A nanobody against the exodeoxyribonuclease 7 small subunit

The site on this target, the small subunit of exodeoxyribonuclease 7, is largely helical and mixes nonpolar side chains with charged and polar ones. Covering nonpolar surface can favor binding, but taking water away from a charge is costly unless a partner replaces it. A binder has to balance these demands while fitting the shape of the helices.

Target sequence: MEEGMTYEKAYKELEQITTEIENESITVDVLADKVRRASELVEFCREKLRSAELEINKITSQSDSQISAK

Starting nanobody sequence: QVQLVESGGGLVQAGGSLRLSCAASGRTSDIYLIGWFRQAPGKERESVAAIIRVIGKIHYADSVKGRFTISRDNSKNTVYLQMNSLKPEDTAVYYCAALVVDSDNPSDLTWYWGQGTQVTVSS

A model of the two together, with the target as the first chain:
Amino acid sequence: MEEGMTYEKAYKELEQITTEIENESITVDVLADKVRRASELVEFCREKLRSAELEINKITSQSDSQISAK
Amino acid sequence: QVQLVESGGGLVQAGGSLRLSCAASGRTSDIYLIGWFRQAPGKERESVAAIIRVIGKIHYADSVKGRFTISRDNSKNTVYLQMNSLKPEDTAVYYCAALVVDSDNPSDLTWYWGQGTQVTVSS
């Protein structure tokens, strides 16, 4: 994954790939390349979401502990 | 390795219907895309309809939207193409194809192809 990639940029590129697939008659080789890139972007987006979910769970657990200590 | 076997092609009059079937066997869990492609004489092979598992989308070429439906029976590892309102320009050899990831080298994607089935639409 190239340096400086963000969730927003990855998602936009995924949308572009989907649009290109939907709006063109596509050769076999081009389709394979688009699916390969889409797979990389999906995995990147999944990792970003997993990291965000873990951070939210950490904050929520800390918050609950503070409230319960009352 | 994946093996694909098509059936259901034939001769049909314009306006008619055909249903193609593709039975997949082998390491089918690694399939990122499975679908139908066609090649008319003198033209390059083009996508018709595909289930793109890696992004959770079904794709259709504009020329077949509203007329063709791709579907799948996971219990039999079988993919279908229902072709309605057929036109002479749909005449082609139709191939089932799967794009499969190599679990040892995840950046490596490999196409596996069926033998092709002829669809001829007469006017």
């Amino acid at each position: 994954m190239e340096e400086g990639m963000t969730y927003e940029k990855a998602y936009k590129e995924l949308e572009q790939i989907t649009t290109e697939i939907e709006n063109e008659s596509i050769t076999v080789d081009v389709l394979a390349d688009k699916v390969r890139r889409a797979s990389e972007l999906v995995e990147f987006c999944r990792e970003k979401l997993r990291s965000a979910e873990l951070e939210i769970n950490k904050i929520t657990s800390q918050s609950d502990s503070q409230i319960s200590a009352k | 390795q994946v093996q694909l076997v098509e059936s259901g092609g034939g001769l049909v009059q314009a306006g008619g219907s055909l249903r193609l079937s593709c039975a997949a066997s082998g390491r089918t869990s690694d399939i990122y895309l499975i679908g139908w492609f066609r090649q008319a004489p003198g033209k390059e092979r083009e996508s018709v309809a595909a289930i793109i598992r890696v992004i959770g989308k079904i794709h259709y070429a504009d020329s077949v939207k509203g007329r063709f439906t791709i579907s799948r029976d996971n219990s039999k590892n079988t993919v279908y193409l229902q072709m309605n309102s057929l036109k002479p320009e749909d005449t082609a050899v139709y191939y089932c194809a799967a794009l499969v990831v190599d679990s040892d080298n995840p950046s490596d994607l490999t196409w596996y192809w069926g033998q092709g089935t002829q669809v001829t639409v007469s006017s």

All structures and binding effects here are predicted by computer, with none measured. Residues are numbered sequentially along each chain, without an antibody numbering scheme. The nanobody's binding loops are CDR1, CDR2 and CDR3, and every mutation is in the nanobody. Each step is compared with the parent, the best design up to that point.

Step 1. What does S107G in CDR3 do?

Prediction: Computed binding goes up. S107 makes a backbone hydrogen bond to target R36, whereas G107 only grazes that residue. The contacts do not explain the gain, though glycine may let the loop adopt a more comfortable shape. S107G is carried forward in the new parent.

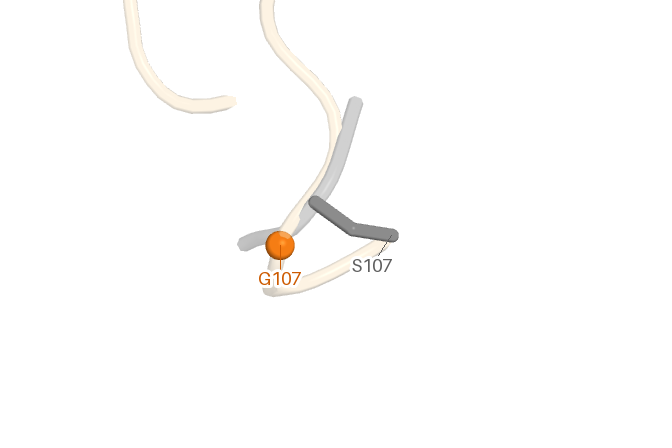
Close-up of S107G, with the old side chain in gray and the new one in orange; target residues, blue in these views, are too distant to be drawn here. In every panel, a dashed line is a polar contact in that particular model; the text follows the consensus of the predictions, so the two can differ.

Step 2. How does the design fare with L99K in CDR3?

Prediction: It ranks far worse. L99 rests against target A32 and V35, and with lysine the nanobody can no longer be placed reliably on the target. A likely reason is that these nonpolar neighbors offer nothing to compensate a buried charge. The parent keeps L99.

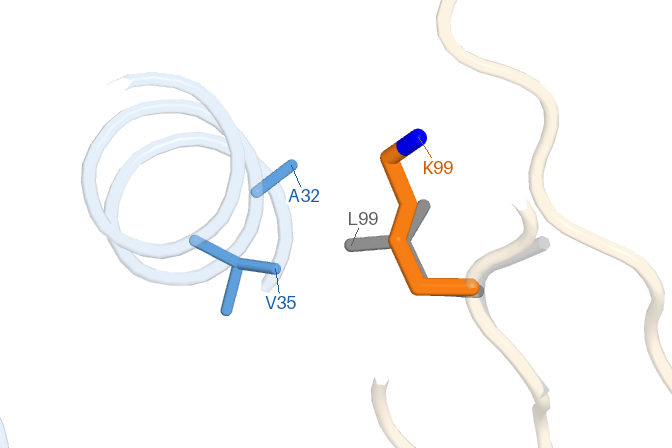
L99K is shown with target A32 and V35.

Step 3. What follows from W111F in CDR3?

Prediction: Predicted binding is reduced. W111 covers target V28 and A32, while the phenylalanine variant has no dependable binding position. Both side chains are aromatic, so the result suggests that the larger size or particular shape of the tryptophan ring matters. The mutation is dropped.

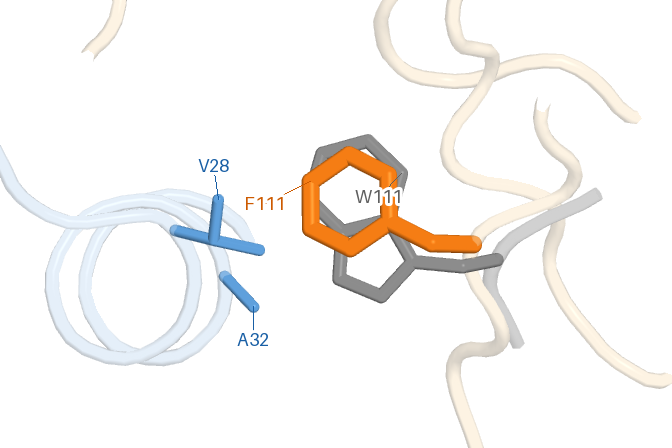
W111F is shown with target V28 and A32.

Step 4. What happens when Y32Q in CDR1, K57R in CDR2 and L109E in CDR3 are combined?

Prediction: The combination ranks worse. In the parent, Y32 lies against target V35 and S39, K57 touches T18 and forms a salt bridge with E22, and L109 contacts V35 and R36. The variant's placement is uncertain. Arginine preserves the positive charge, while glutamate puts a charge beside a valine, but this step cannot assign blame. None of the three is kept.

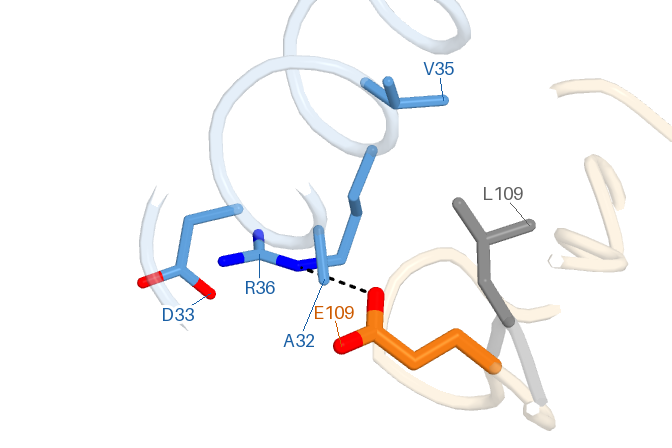
L109E is shown with target A32, D33, V35 and R36.

Step 5. And with Y32N in CDR1, I52W in CDR2 and L109P in CDR3?

Prediction: Computed binding falls sharply, and no clear arrangement of the complex emerges. The mutations alter Y32 at target V35 and S39, I52 at target I21, and L109 at target V35 and R36. Asparagine covers less surface, tryptophan needs more room and proline restricts the backbone, so any could contribute. The parent stands.

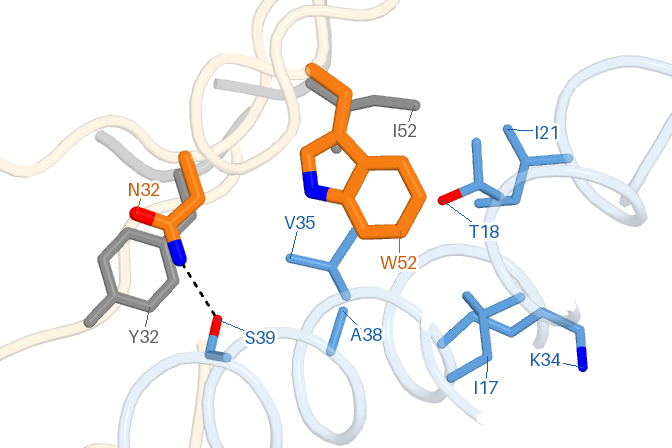
I52W and Y32N are shown with target I17, T18, I21, K34, V35, A38 and S39.

Step 6. What is the effect of I58Y in CDR2?

Prediction: Predicted binding is essentially unchanged. Isoleucine and tyrosine both make only marginal contact with target E22. The position appears to sit at the fringe of the interface, where a larger ring finds little to engage or obstruct. I58 stays.

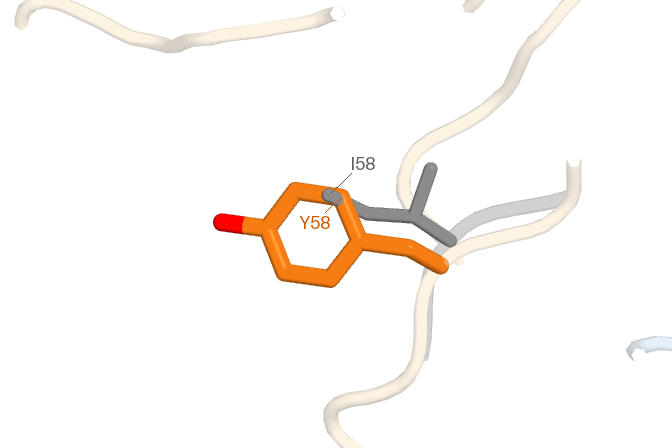
Close-up of I58Y, with no target residue near enough to be drawn.

Step 7. How do D102G, P106R and W111V, all in CDR3, act together?

Prediction: They are predicted to be very harmful. Neither D102 nor P106 has a lasting target contact in the parent, but W111 covers target V28 and A32. The variant cannot be positioned with confidence. Given step 3, shrinking the tryptophan is a plausible cause, although replacing proline and introducing glycine could also reshape the loop. All three are discarded.

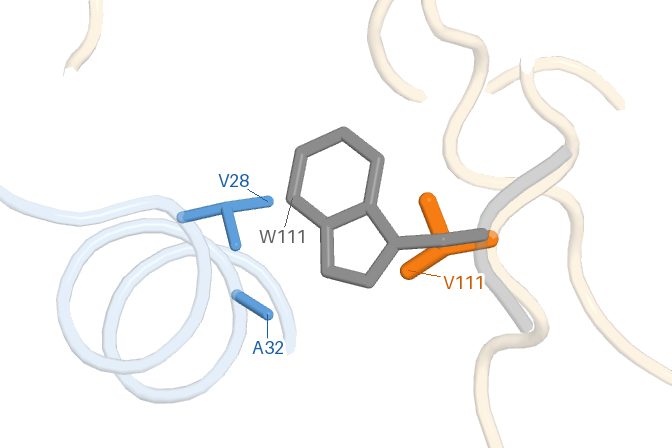
W111V is shown with target V28 and A32.

Step 8. What comes of V54K in CDR2 with L99E and L109R in CDR3?

Prediction: The variant ranks far worse, and how it would sit on the target is unresolved. In the parent, V54 touches target S39, L99 touches A32 and V35, and L109 touches V35 and R36. Each mutation turns a nonpolar contact residue into a charged one, and R109 could also repel target R36. Their separate effects are unknown, and the parent is retained.

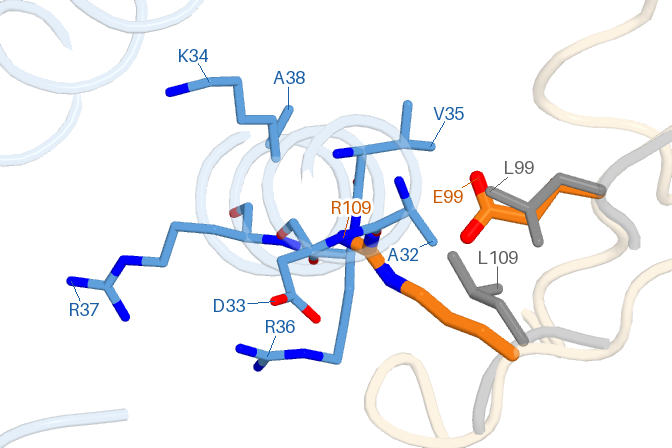
L109R and L99E, with the variant laid onto the earlier design's pose, are shown with target A32, D33, K34, V35, R36, R37 and A38.

Step 9. What does Y32L in CDR1 do by itself?

Prediction: Computed binding goes down. Tyrosine reaches both V35 and S39 on the target, whereas leucine keeps only V35. Elsewhere, binder V54 gains contact with target A38. These small shifts do not settle why the design suffers, but an aliphatic side chain here brings no predicted advantage. Y32L is set aside.

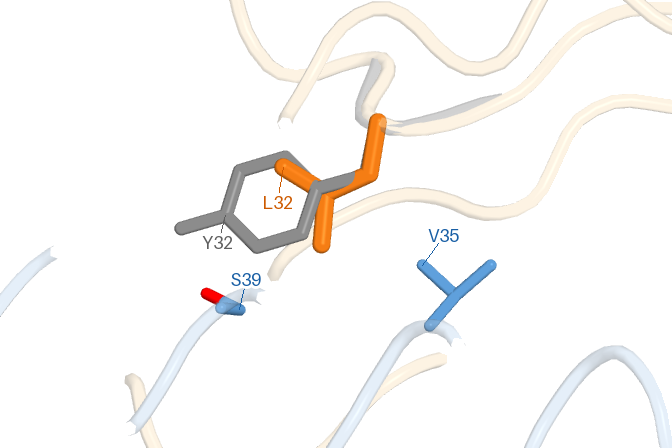
Y32L is shown with target V35 and S39.

Step 10. How does V54S in CDR2 compare with the parent?

Prediction: It ranks about the same. Valine leans against target S39, and serine forms a hydrogen bond with it instead. Binder I52 gains contact with target V35 and binder I55 with A38 and V42, while binder L109 loses V35. The changes seem to balance, suggesting that a small side chain of either polarity suits this spot. The parent keeps V54.

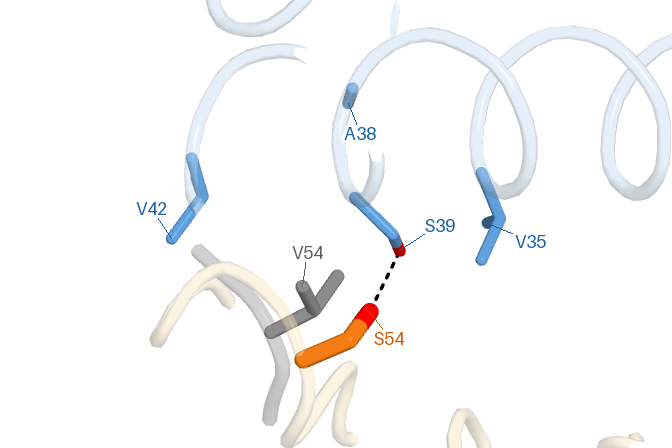
V54S is shown with target V35, A38, S39 and V42.

Step 11. What results from V101A, P106R and W111V in CDR3?

Prediction: Predicted binding is reduced, and the model of the complex is unreliable. V101 and P106 have no persistent target contacts in the parent, so the evident loss is again the W111 ring over target V28 and A32. Because P106R accompanies W111V both here and in step 7, their effects cannot be separated. The set is not kept.

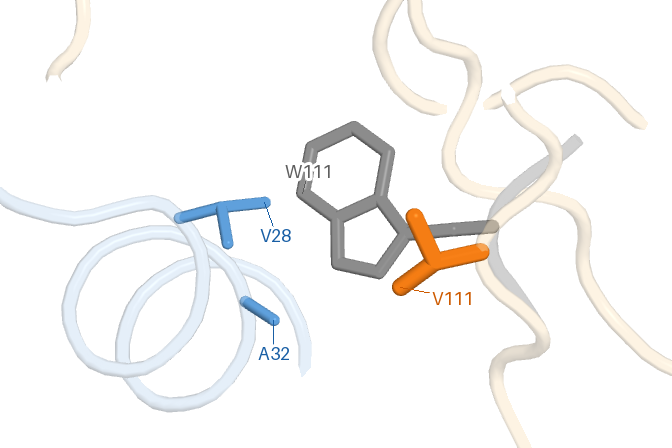
W111V is shown beside target V28 and A32.

Step 12. What does I55V in CDR2 change?

Prediction: The mutation is predicted to be harmless, with no clear benefit. I55 lightly brushes target L14, T18, I21 and A38, while valine settles against T18. A slightly smaller branched side chain apparently serves about equally well. The parent retains isoleucine.

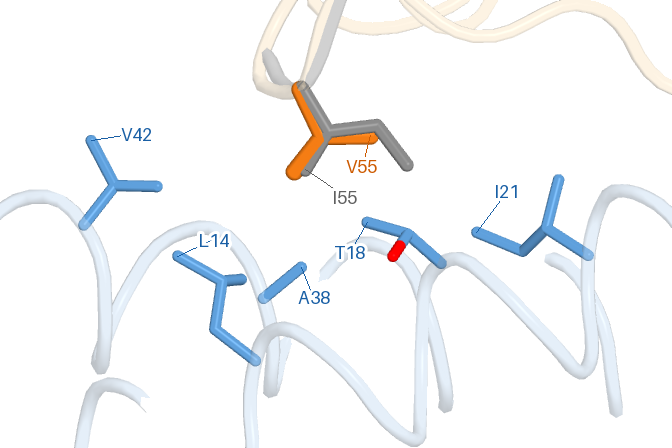
I55V is shown with target L14, T18, I21, A38 and V42.

Step 13. And I55W at the same position?

Prediction: This design ranks far worse. The light contacts of I55 with target L14, T18, I21 and A38 give way to a complex with no well-defined arrangement. Since valine is tolerated, crowding by the large ring is a reasonable inference. Loose contact need not mean that there is room to fill. I55 remains.

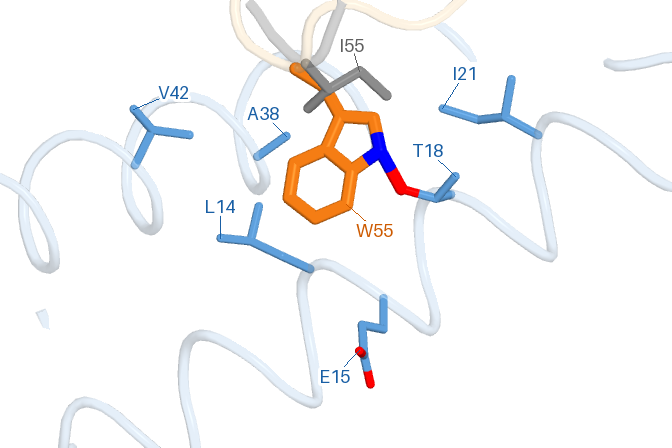
I55W is shown with target L14, E15, T18, I21, A38 and V42.

Step 14. What does L109E in CDR3 do alone?

Prediction: Computed binding drops steeply. L109 nestles against target V35 and R36, and the glutamate variant finds no trustworthy placement. Glutamate might seem a natural partner for arginine, but the position probably needs leucine's nonpolar surface more. This mutation could account for the loss in step 4, though the contacts do not explain why that combination fares less badly. L109 is kept.

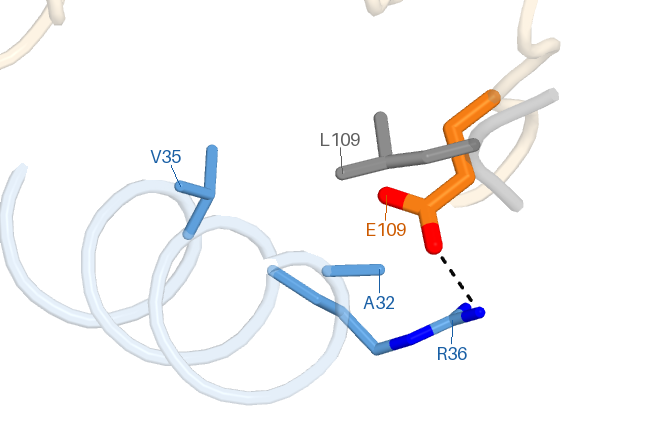
L109E is shown with target A32, V35 and R36.

Step 15. How do K57H, I58R and H59V in CDR2 fare together?

Prediction: Predicted binding is greatly reduced, and the variant's position is in doubt. In the parent, K57 touches target T18 and pairs with E22, I58 skims E22, and H59 lies against I21 and hydrogen-bonds to its backbone. Histidine at 57 is shorter and mostly uncharged, and valine at 59 has no side-chain hydrogen-bonding group. Both changes are plausible causes, but none of the three is isolated. The parent stays.

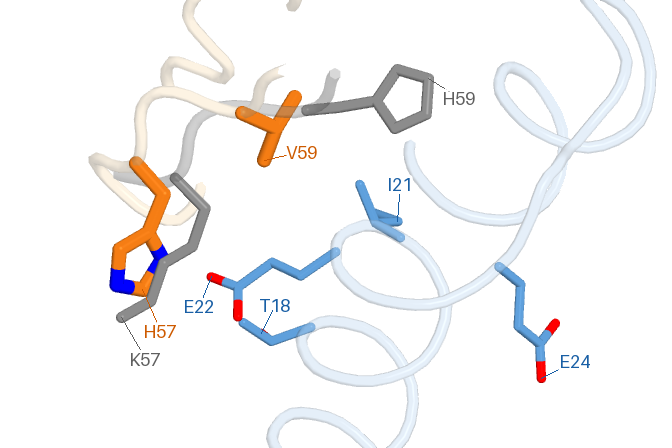
H59V and K57H are shown with target T18, I21, E22 and E24.

Step 16. What is the outcome of Y32R in CDR1 with V101R and T110S in CDR3?

Prediction: The design ranks better. R32 only glances off target V35 and S39, where Y32 sits firmly. Positions 101 and 110 have no stable target contact before or after, and binder V54 gains target A38. That contact also appears in step 9, so it does not explain the gain. Added positive charge may complement the acidic target, but no single mutation can be credited. All three enter the new parent.

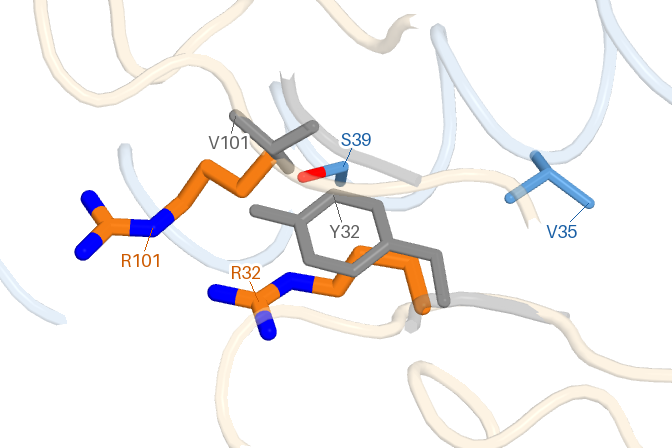
Y32R and V101R are shown with target V35 and S39.

Step 17. What happens with L99Q in CDR3?

Prediction: It is predicted to be very harmful. The parent's L99 sits on target A32 and V35, and the glutamine variant yields no reliable complex. Glutamine is uncharged, so together with step 2 this points to a need for nonpolar packing, beyond simply avoiding a charge. Leucine stays.

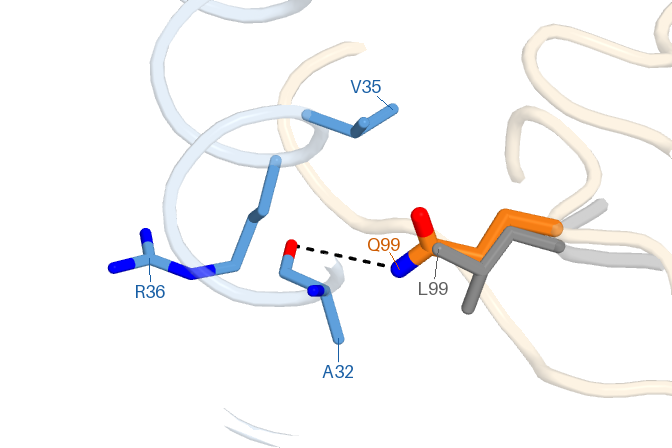
L99Q is shown with target A32, V35 and R36.

Step 18. What does D102S in CDR3 do?

Prediction: Predicted binding is greatly improved. Neither aspartate nor serine holds a steady target contact, but binder P106 now makes a backbone hydrogen bond to target S39 and rests against E40 and E43. The effect appears indirect: removing a negative charge may ease the loop's approach to those glutamates, or serine may favor a different loop shape. D102S is carried forward.

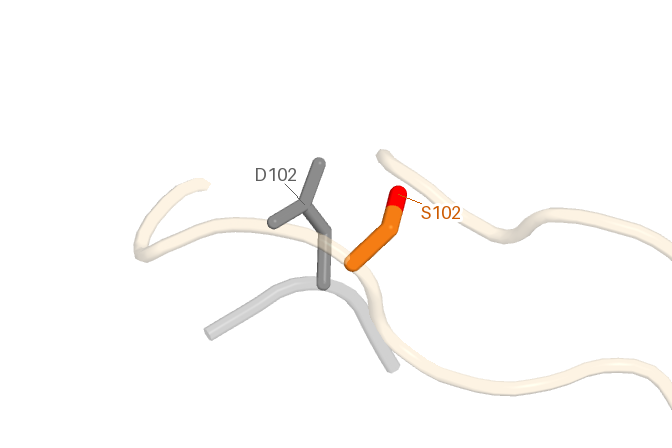
Close-up of D102S, with no target residue close enough to appear.

The design from step 18 is the best overall. It carries Y32R, V101R, D102S, S107G and T110S, ranks far better than the start, and has a confidently predicted interface.

Final sequence: QVQLVESGGGLVQAGGSLRLSCAASGRTSDIRLIGWFRQAPGKERESVAAIIRVIGKIHYADSVKGRFTISRDNSKNTVYLQMNSLKPEDTAVYYCAALVRSSDNPGDLSWYWGQGTQVTVSS

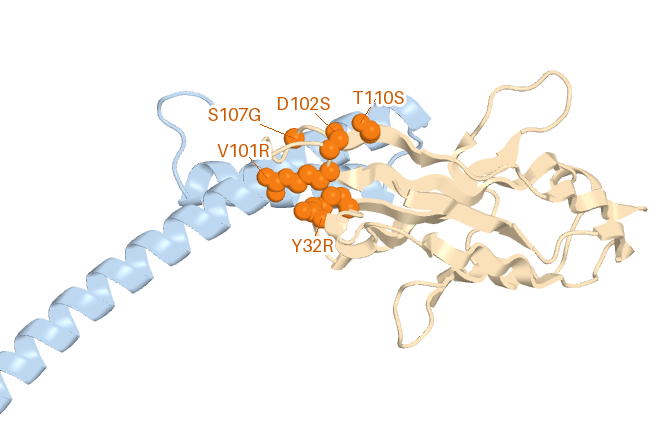
The whole final complex is shown with the target in pale blue, the binder in pale orange and the side chains that differ from the start as orange spheres.

What does this target want from a binder? The predictions favor nonpolar coverage of target V28, L31, A32 and V35. That means leucine at binder positions 99 and 109 and the large tryptophan ring at 111, supported by L33 and framework F37, which are not varied here. In CDR2, the modelled interface uses I52 against target I21 and V35, a small side chain at 54 near target S39, and isoleucine or valine at 55. Binder K57 supplies a positive partner for target E22, and H59 a hydrogen bond to the target I21 backbone, although neither is tested alone.

The predicted gains come from loop positions with little direct contact in the final design. They favor glycine at 107, serine at 102 with P106 lying along target S39, E40 and E43, and R32, R101 and S110 as a group. They disfavor polar or charged replacements for L99, glutamate at 109, a smaller side chain at 111, leucine at 32 and tryptophan at 55.